# Substitutions in a minibinder against a Streptomyces HxlR family regulator

The binder covered a mostly helical surface on an HxlR family transcriptional regulator from Streptomyces. Tryptophans and aliphatic side chains formed a nonpolar patch there, with polar and charged residues alongside.

Target sequence: MTRERAQDPNVCGVTAAIAVIDGKWKTVLLWVLESGPHRPAELRRRLPGLSEKVLTQALREMETDGLVHREVHDVLPLKTVYSLTDFGRELSEALAPLSDWGHRRLEKMAAP

Starting design, a minibinder of 79 residues: DAEWFERTLRRAERYAYRSPRRWRRFRRRFRRAQRAFRRGLRELRRAIRRGDSPSARTGLMLWSNFHYGRRLAREFLAQ

Structure prediction before any mutation:
């Protein structure tokens, strides 16, 4: 999705939401951060093999989207903690009823 | 997280005697969610090994099936 669509006054809300979650790593990080704040080292432990550079880039994009809050504690060594914003939690909560509907549909399609 | 599914299933089985019909329905649905969650984990690990980014679908599979498993367990155990 291009940024031109985000600036268009007629941009569809559903399309805008899909564009946000369609970014690399975003749904995985949304899932991990739903459980609470994480330091980068904790995120990398839960996602073995994920480089710090890739993780930082994805988290920065989620900050720009308004989904993630970055807190830096000014103590040595510097401690950075990432957490979902209220807006990010709203997105996660919006997925729940959609997921529930989808699971009910899968049950209907699997019935003999 | 994969351990959560096995631990929770064992806990729930202790209550199967109360309603075998409800237990069988719960177990079937819960195992289905577990299998889909494990598939999402395998896709994630494969993407990381290849140096690829996981698709949005991968994270949604993990999120959706974990959430659904939790909901199923909560409803079964709350009786």
């Amino acid at each position: 999705m291009t940024r031109e669509r985000a600036q268009d006054p007629n941009v569809c809300g559903v399309t805008a939401a899909i564009a946000v979650i369609d970014g690399k790593w975003k749904t995985v990080l949304l899932w991990v951060l739903e459980s609470g704040p994480h330091r980068p080292a904790e995120l990398r432990r839960r996602l073995p093999g994920l480089s710090e550079k890739v993780l930082t880039q994805a988290l920065r994009e989620m900050e720009t989207d308004g989904l993630v809050h970055r807190e830096v504690h000014d103590v040595l060594p510097l401690k950075t903690v990432y957490s979902l914003t209220d807006f990010g939690r709203e997105l996660s909560e919006a997925l729940a009823p959609l997921s529930d509907w989808g699971h009910r549909r899968l049950e209907k399609m699997a019935a003999p | 997280d994969a351990e959560w599914f096995e631990r929770t299933l064992r806990r729930a089985e202790r209550y199967a005697y109360r309603s075998p019909r409800r237990w069988r329905r719960f177990r079937r649905r819960f195992r289905r969610a577990q299998r889909a969650f494990r598939r999402g984990l395998r896709e994630l690990r494969r993407a990381i090994r290849r140096g690829d980014s996981p698709s949005a679908r991968t994270g949604l599979m993990l999120w959706s099936n974990f959430h659904y498993g939790r909901r199923l367990a909560r409803e079964f155990l709350a009786q």

The binder met this surface mainly through helix 2, helix 3 and the loop between them. Each mutant was made from the baseline, the best design up to that point, and compared with it. All structures and binding effects were model predictions, and experiments might give different results.

## F37P and L60F

Binder F37, in helix 2, rested against target W31, while binder L60, in helix 3, touched target T27 and L95. With proline and phenylalanine in their places, computed binding went down sharply, and the complex could not be modelled reliably. Proline may have disrupted the helix while removing an aromatic contact, or phenylalanine may have been too bulky for the leucine's space.

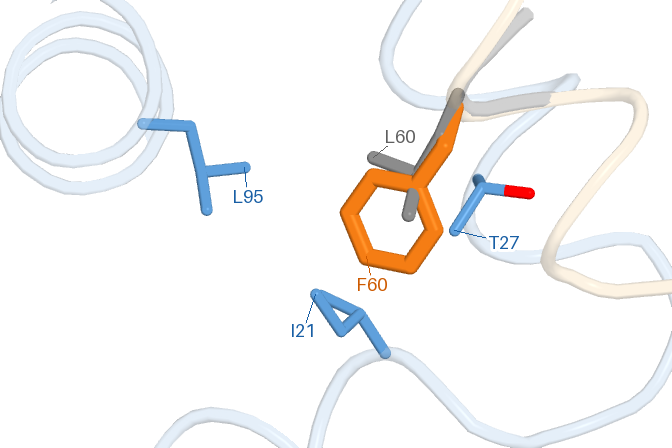
L60F is shown with target I21, T27 and L95, with the old side chain gray, the new one orange and target residues blue. The close-ups each come from a single predicted structure, whose polar contacts are dashed; the text goes by what most predictions agree on, which may be fewer bonds.

## L44K and A56W

In the baseline, binder L44 in helix 2 lay against target W25 and V28. Binder A56 in helix 3 touched target D22 and made a backbone hydrogen bond with target T27. The mutant ranked far worse, and its position on the target was uncertain. Either substitution could have been responsible, since lysine brought charge to a nonpolar contact and tryptophan needed much more room than alanine.

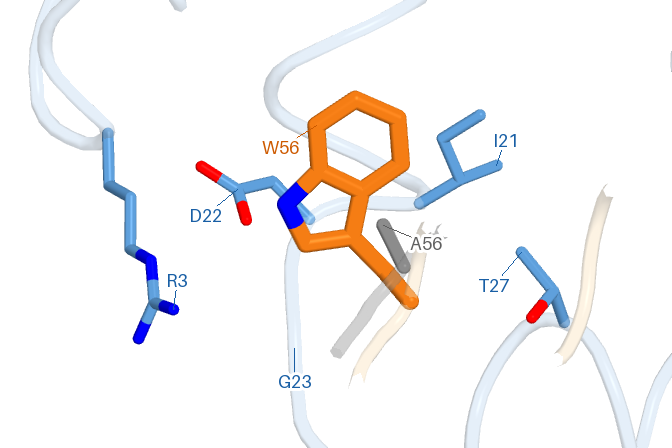
A56W is shown with target R3, I21, D22, G23 and T27.

## G59A and L60M

This mutant altered neighbors in helix 3: binder G59, which formed a backbone hydrogen bond with target T27, and binder L60, which contacted target T27 and L95. It was predicted to bind much more weakly and had no dependable placement. Even an added methyl group might obstruct the close approach that glycine permits, although flexible methionine could also have fitted less well than leucine.

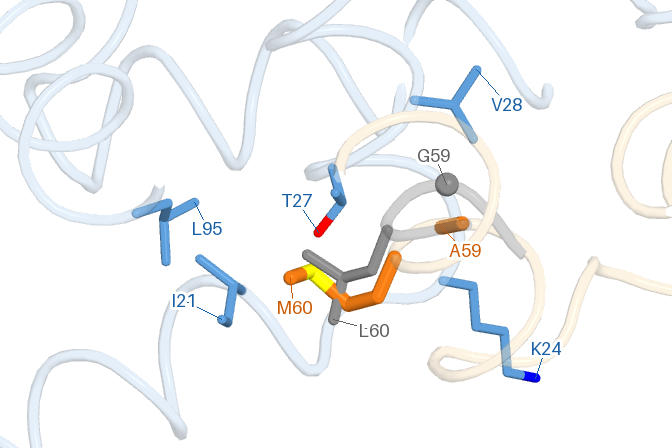
G59A and L60M are shown with target I21, K24, T27, V28 and L95.

## A56I and L62R

Isoleucine replaced binder A56, beside target D22 and T27, and arginine replaced binder L62, which leaned on target W31 from helix 3. The pair was far inferior by the score, and no trustworthy complex emerged. As with A56W, a larger residue at position 56 may have crowded the target, but the charge at position 62 was another possible cause.

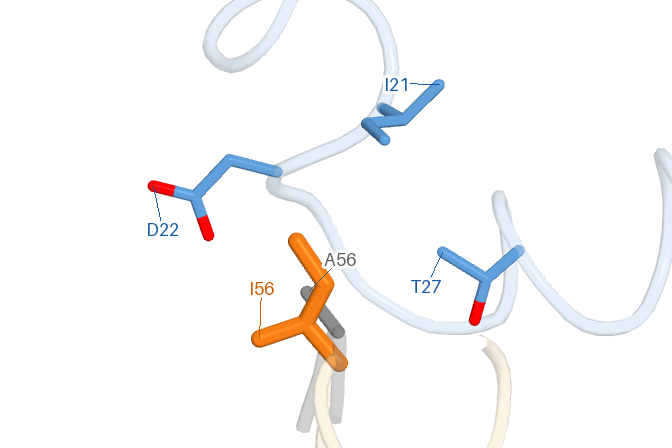
A56I is shown with target I21, D22 and T27.

## G51D

Binder G51 sat in the connecting loop without a consistent target contact. Substituting aspartate left computed binding essentially unchanged, so the baseline was kept. The aspartate also stayed clear of the target, which probably explained why its charge mattered little.

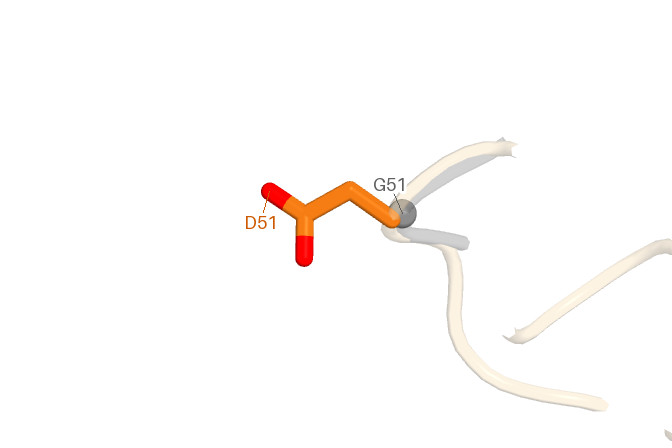
G51D is shown with no target residue close enough to be drawn.

## S53P

Further along the loop, binder S53 touched target K24. The proline mutant ranked about level with the baseline and was not adopted. Its ring contacted both target K24 and W25. Proline can pair well with an aromatic face, but the added contact brought no evident benefit.

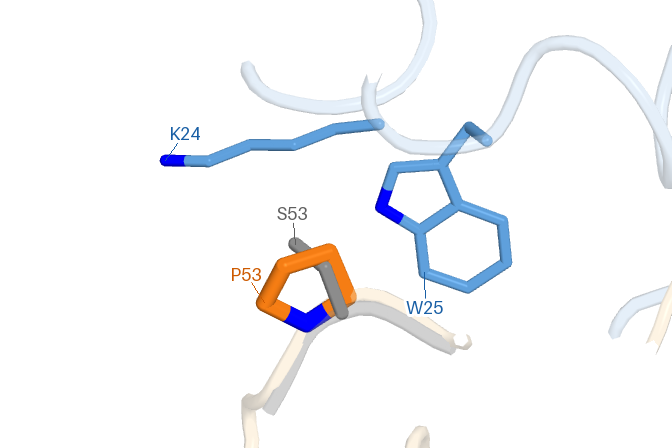
S53P is shown with target K24 and W25.

## R29I and L60M

Binder R29, in helix 2, lay against target E107 and formed a salt bridge with it. R29I was combined with L60M, at the contact with target T27 and L95. Computed binding went down, and the binder's placement became unreliable. Isoleucine could not maintain the salt bridge, but L60M had also appeared in an earlier weakened mutant, leaving the cause open.

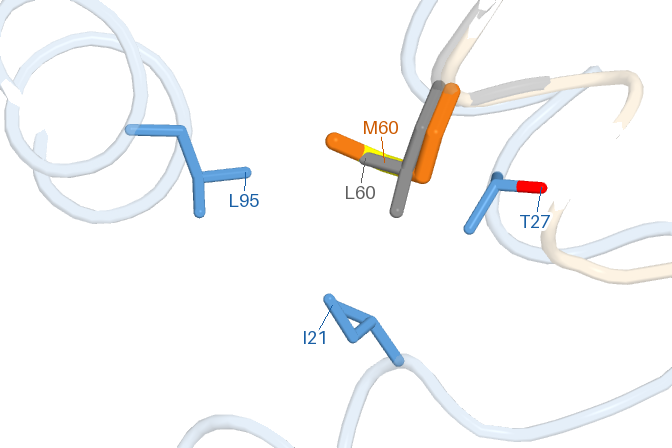
L60M is shown with target I21, T27 and L95.

## L62A

Binder L62, which contacted target W31, was shortened to alanine. This single substitution ranked worse, with no well-supported arrangement of the complex. Alanine suits a helix, so the likelier explanation was the loss of leucine's nonpolar surface against the tryptophan ring.

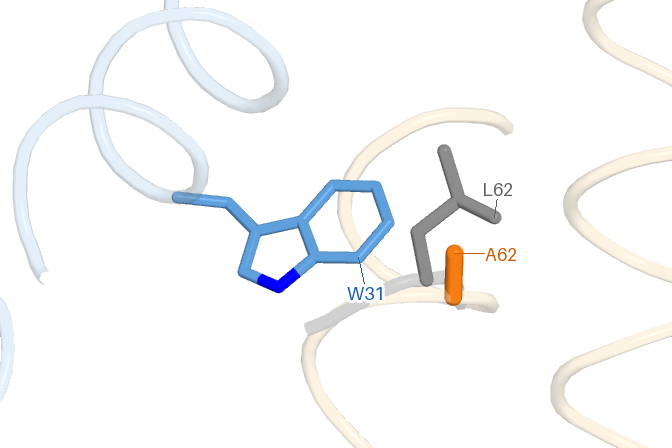
L62A is shown with target W31.

## R29I and I48V

Both substitutions lay in helix 2, where binder R29 paired with target E107 and binder I48 touched target W25, P48 and G49. The mutant was predicted to bind more weakly, and its contacts could not be assigned with confidence. Both mutants carrying R29I had lost ground, consistent with a useful salt bridge, though the shorter valine might also have loosened the fit against the target loops.

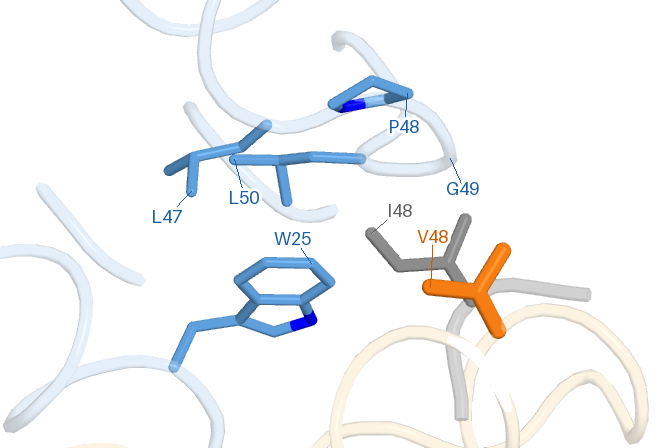
I48V is shown with target W25, L47, P48, G49 and L50.

## H67R

Binder H67, in helix 3, rested on target A96. With arginine there, computed binding went up substantially, and the mutant became the baseline. R67 formed a salt bridge with target E34, and binder W63 gained a contact with target S99. Arginine is longer than histidine and reliably positive, which probably suited a site flanked by the acidic target residues E34 and D100.

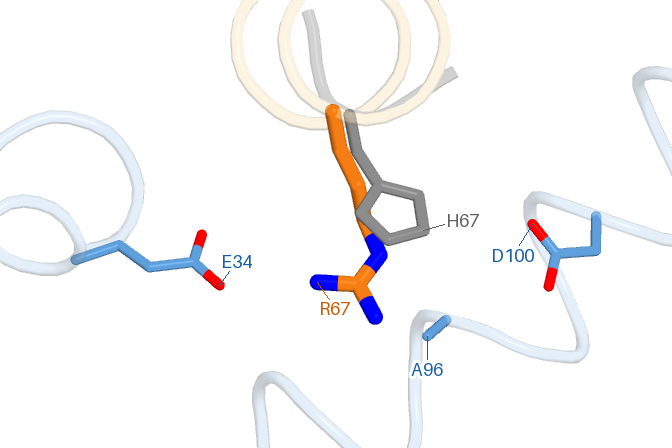
H67R is shown with target E34, A96 and D100.

## S53P and R71K

In the new baseline, binder S53 touched target K24 and W25, and binder R71 in helix 3 made a salt bridge with target D100. Substituting proline and lysine made no appreciable difference to the score, and neither was retained. Both new residues kept those contacts, suggesting that lysine could supply the positive charge about as well as arginine.

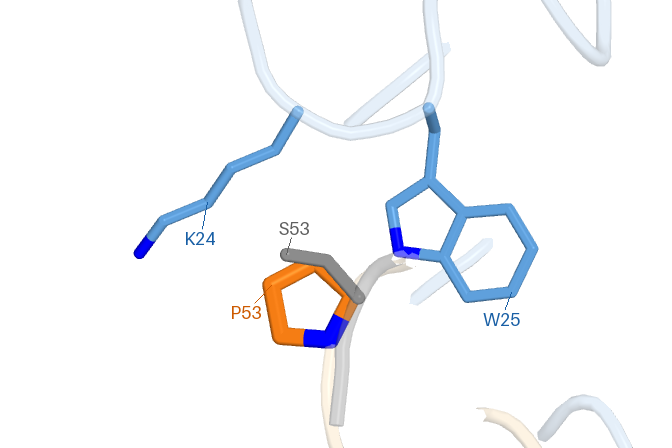
S53P is shown with target K24 and W25.

## L62F and Y68F

Phenylalanine replaced two helix 3 residues, binder L62 beside target W31 and binder Y68 beside target H103. The mutant ranked much worse. F62 touched target V28 as well as W31, F68 stayed against target H103, and a backbone hydrogen bond appeared between binder S64 and that histidine. However, binder L44 lost target V28 and binder S53 lost target W25. The larger ring at position 62 may have displaced nearby contacts, but the missing tyrosine hydroxyl could not be excluded as a cause.

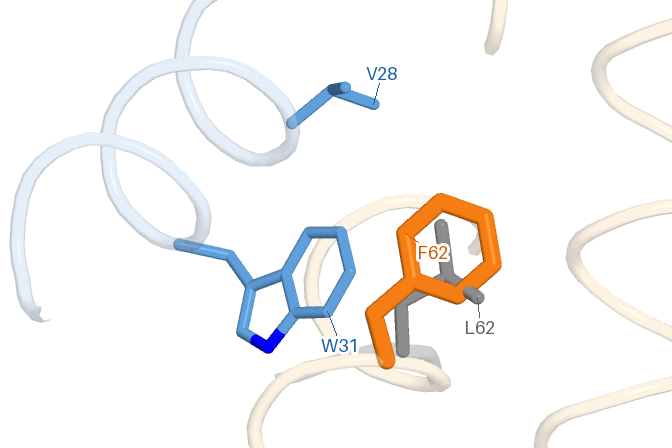
L62F is shown with target V28 and W31.

## I48F and D52E

Binder I48 now contacted target W25, L47 and G49, while binder D52 in the loop only grazed target W25. Predicted binding was far weaker after the two substitutions. F48 kept target W25 and G49 but lost L47, E52 had no lasting target contact, and binder A56 picked up target D22. A flat ring may have fitted this corner less well than branched isoleucine, although the longer acidic side chain could have contributed.

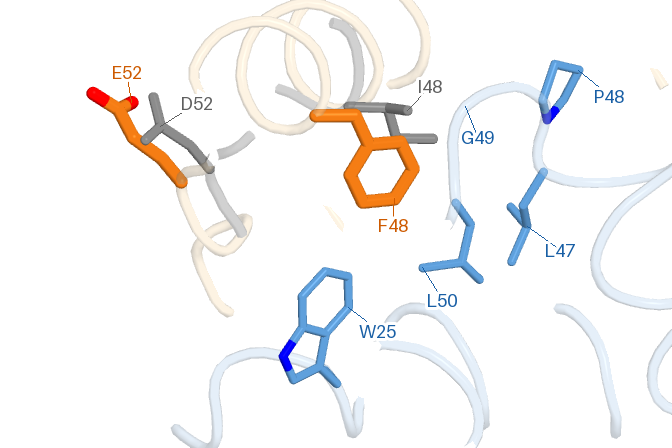
I48F and D52E are shown with target W25, L47, P48, G49 and L50.

## S53P and F66Q

S53P, at the binder's contact with target K24 and W25, was paired with F66Q in helix 3, where phenylalanine only brushed target W31. The mutant was superior by the score, and both substitutions were carried forward. P53 kept the serine's partners, and Q66 formed a hydrogen bond with target W31. Binder A56 gained target I21, while binder L44 lost target W25 and binder P54 lost target V28. Since S53P had been neutral before, the new hydrogen bond was a plausible explanation, but F66Q was not tested alone.

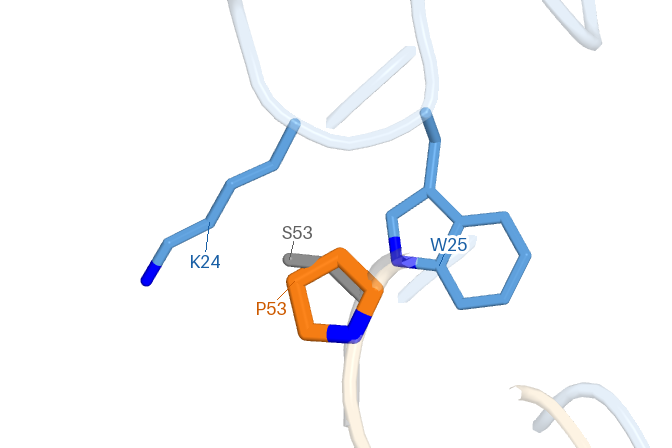
S53P is shown with target K24 and W25.

## P53Q and S64E

Binder P53 lay against target K24 and W25, and binder S64 in helix 3 formed hydrogen bonds with target S99 and H103. Glutamine and glutamate at these positions sent computed binding steeply down. Q53 preserved the loop contacts, but E64 made only marginal contact with the serine's partners. Binder R67 lost a salt bridge that it made with target D100 in this baseline, binder W63 lost target A96, and binder A56 shifted from target I21 to D22. A longer, negative side chain near target D100 may have unsettled helix 3, though the removal of proline might also have mattered.

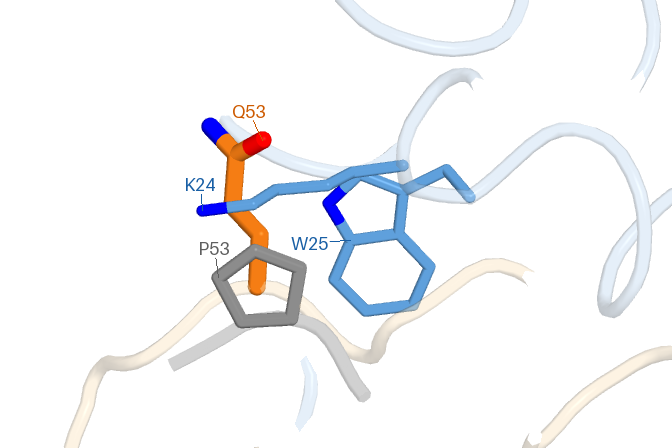
P53Q is shown with target K24 and W25.

## S55P and T58V

Binder S55, in the loop just before helix 3, had only a faint contact with target T27, and binder T58, within that helix, had no regular partner on the target. The mutant was predicted to bind more tightly and became the baseline. Neither new residue contacted the target consistently, so the interface did not explain the gain. The pair may have stabilized the binder's own shape around the start of the helix.

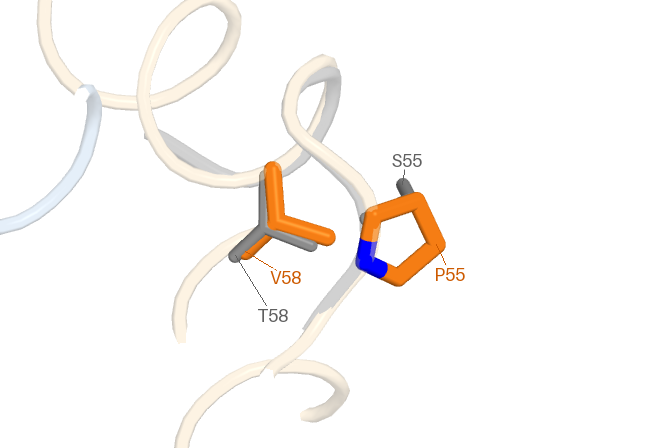
S55P and T58V are shown with no target residue close enough to be drawn.

## R46A and R71K

Binder R46, in helix 2, had no persistent target contact, whereas binder R71 paired with target D100. With alanine and lysine substituted, the design ranked about the same, and the baseline stood. A46 remained away from the target and K71 kept the salt bridge, although binder L44 lost its contact with target L47. Again, either basic residue appeared adequate at position 71.

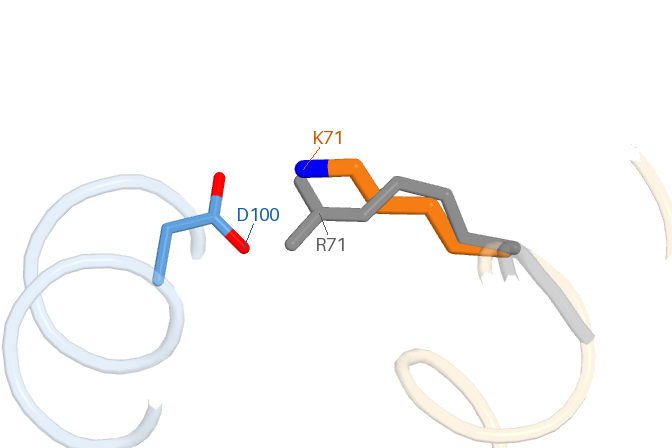
R71K is shown with target D100.

## D52N

Binder D52, in glancing contact with target W25, was replaced by its uncharged counterpart, asparagine. Computed binding held steady, and the substitution was not kept. N52 touched the tryptophan just as lightly, suggesting that the negative charge contributed little there.

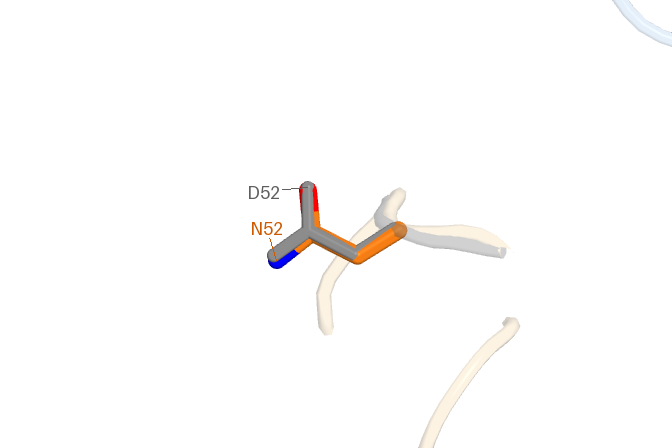
D52N is shown with no target residue close enough to be drawn.

## The final design and the target's preferences

The best design carried S53P, S55P, T58V, F66Q and H67R. It ranked far better than the starting design, and its interface was predicted with confidence.

Final sequence: DAEWFERTLRRAERYAYRSPRRWRRFRRRFRRAQRAFRRGLRELRRAIRRGDPPPARVGLMLWSNQRYGRRLAREFLAQ

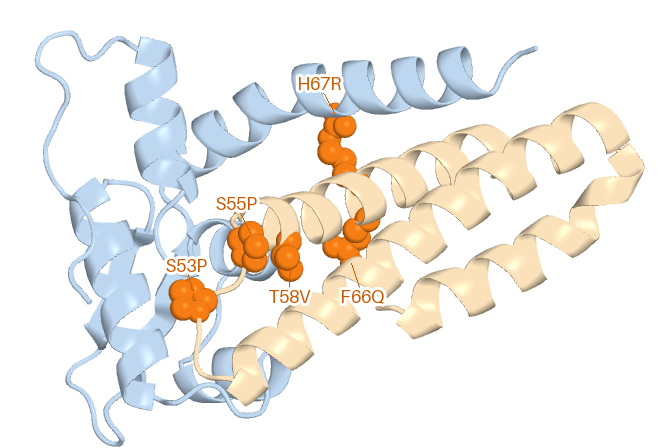
The whole final complex is shown with the target pale blue, the binder pale orange and the side chains that differ from the start as orange spheres.

The predictions favored well-fitted nonpolar side chains over the target's hydrophobic patch. Binder F37, L62 and W63 surrounded target W31, with W63 also reaching target L95 and A96 and forming a hydrogen bond with target E34. Binder L44 covered target V28 and L47, and binder I48, P53 and P54 met target W25. Leucine was preferred to alanine at binder position 62, and small residues at 56 and 59 appeared to let helix 3 approach target T27 closely.

Around this patch, the predictions favored positive charge opposite the target's acids. Arginine at binder position 67 gave the clearest gain, pairing with target E34 at first and D100 in the final model. Arginine or lysine served at binder position 71, and binder R28, R29 and R32 formed salt bridges with target E107. The favored design also used neutral hydrogen-bonding residues, binder S64 toward target S99 and H103 and binder Q66 toward target W31, and had proline at 55 and valine at 58 outside the direct contacts.

The changes to avoid were inferred mostly from paired substitutions and so were less certain individually. The predictions disfavored designs with added bulk at binder positions 48, 56, 59, 60 or 62, charge at 44 or 62, glutamate at 64, or proline at 37. They also disfavored those that shortened binder I48, exchanged binder L60 for methionine or removed the positive charge of binder R29.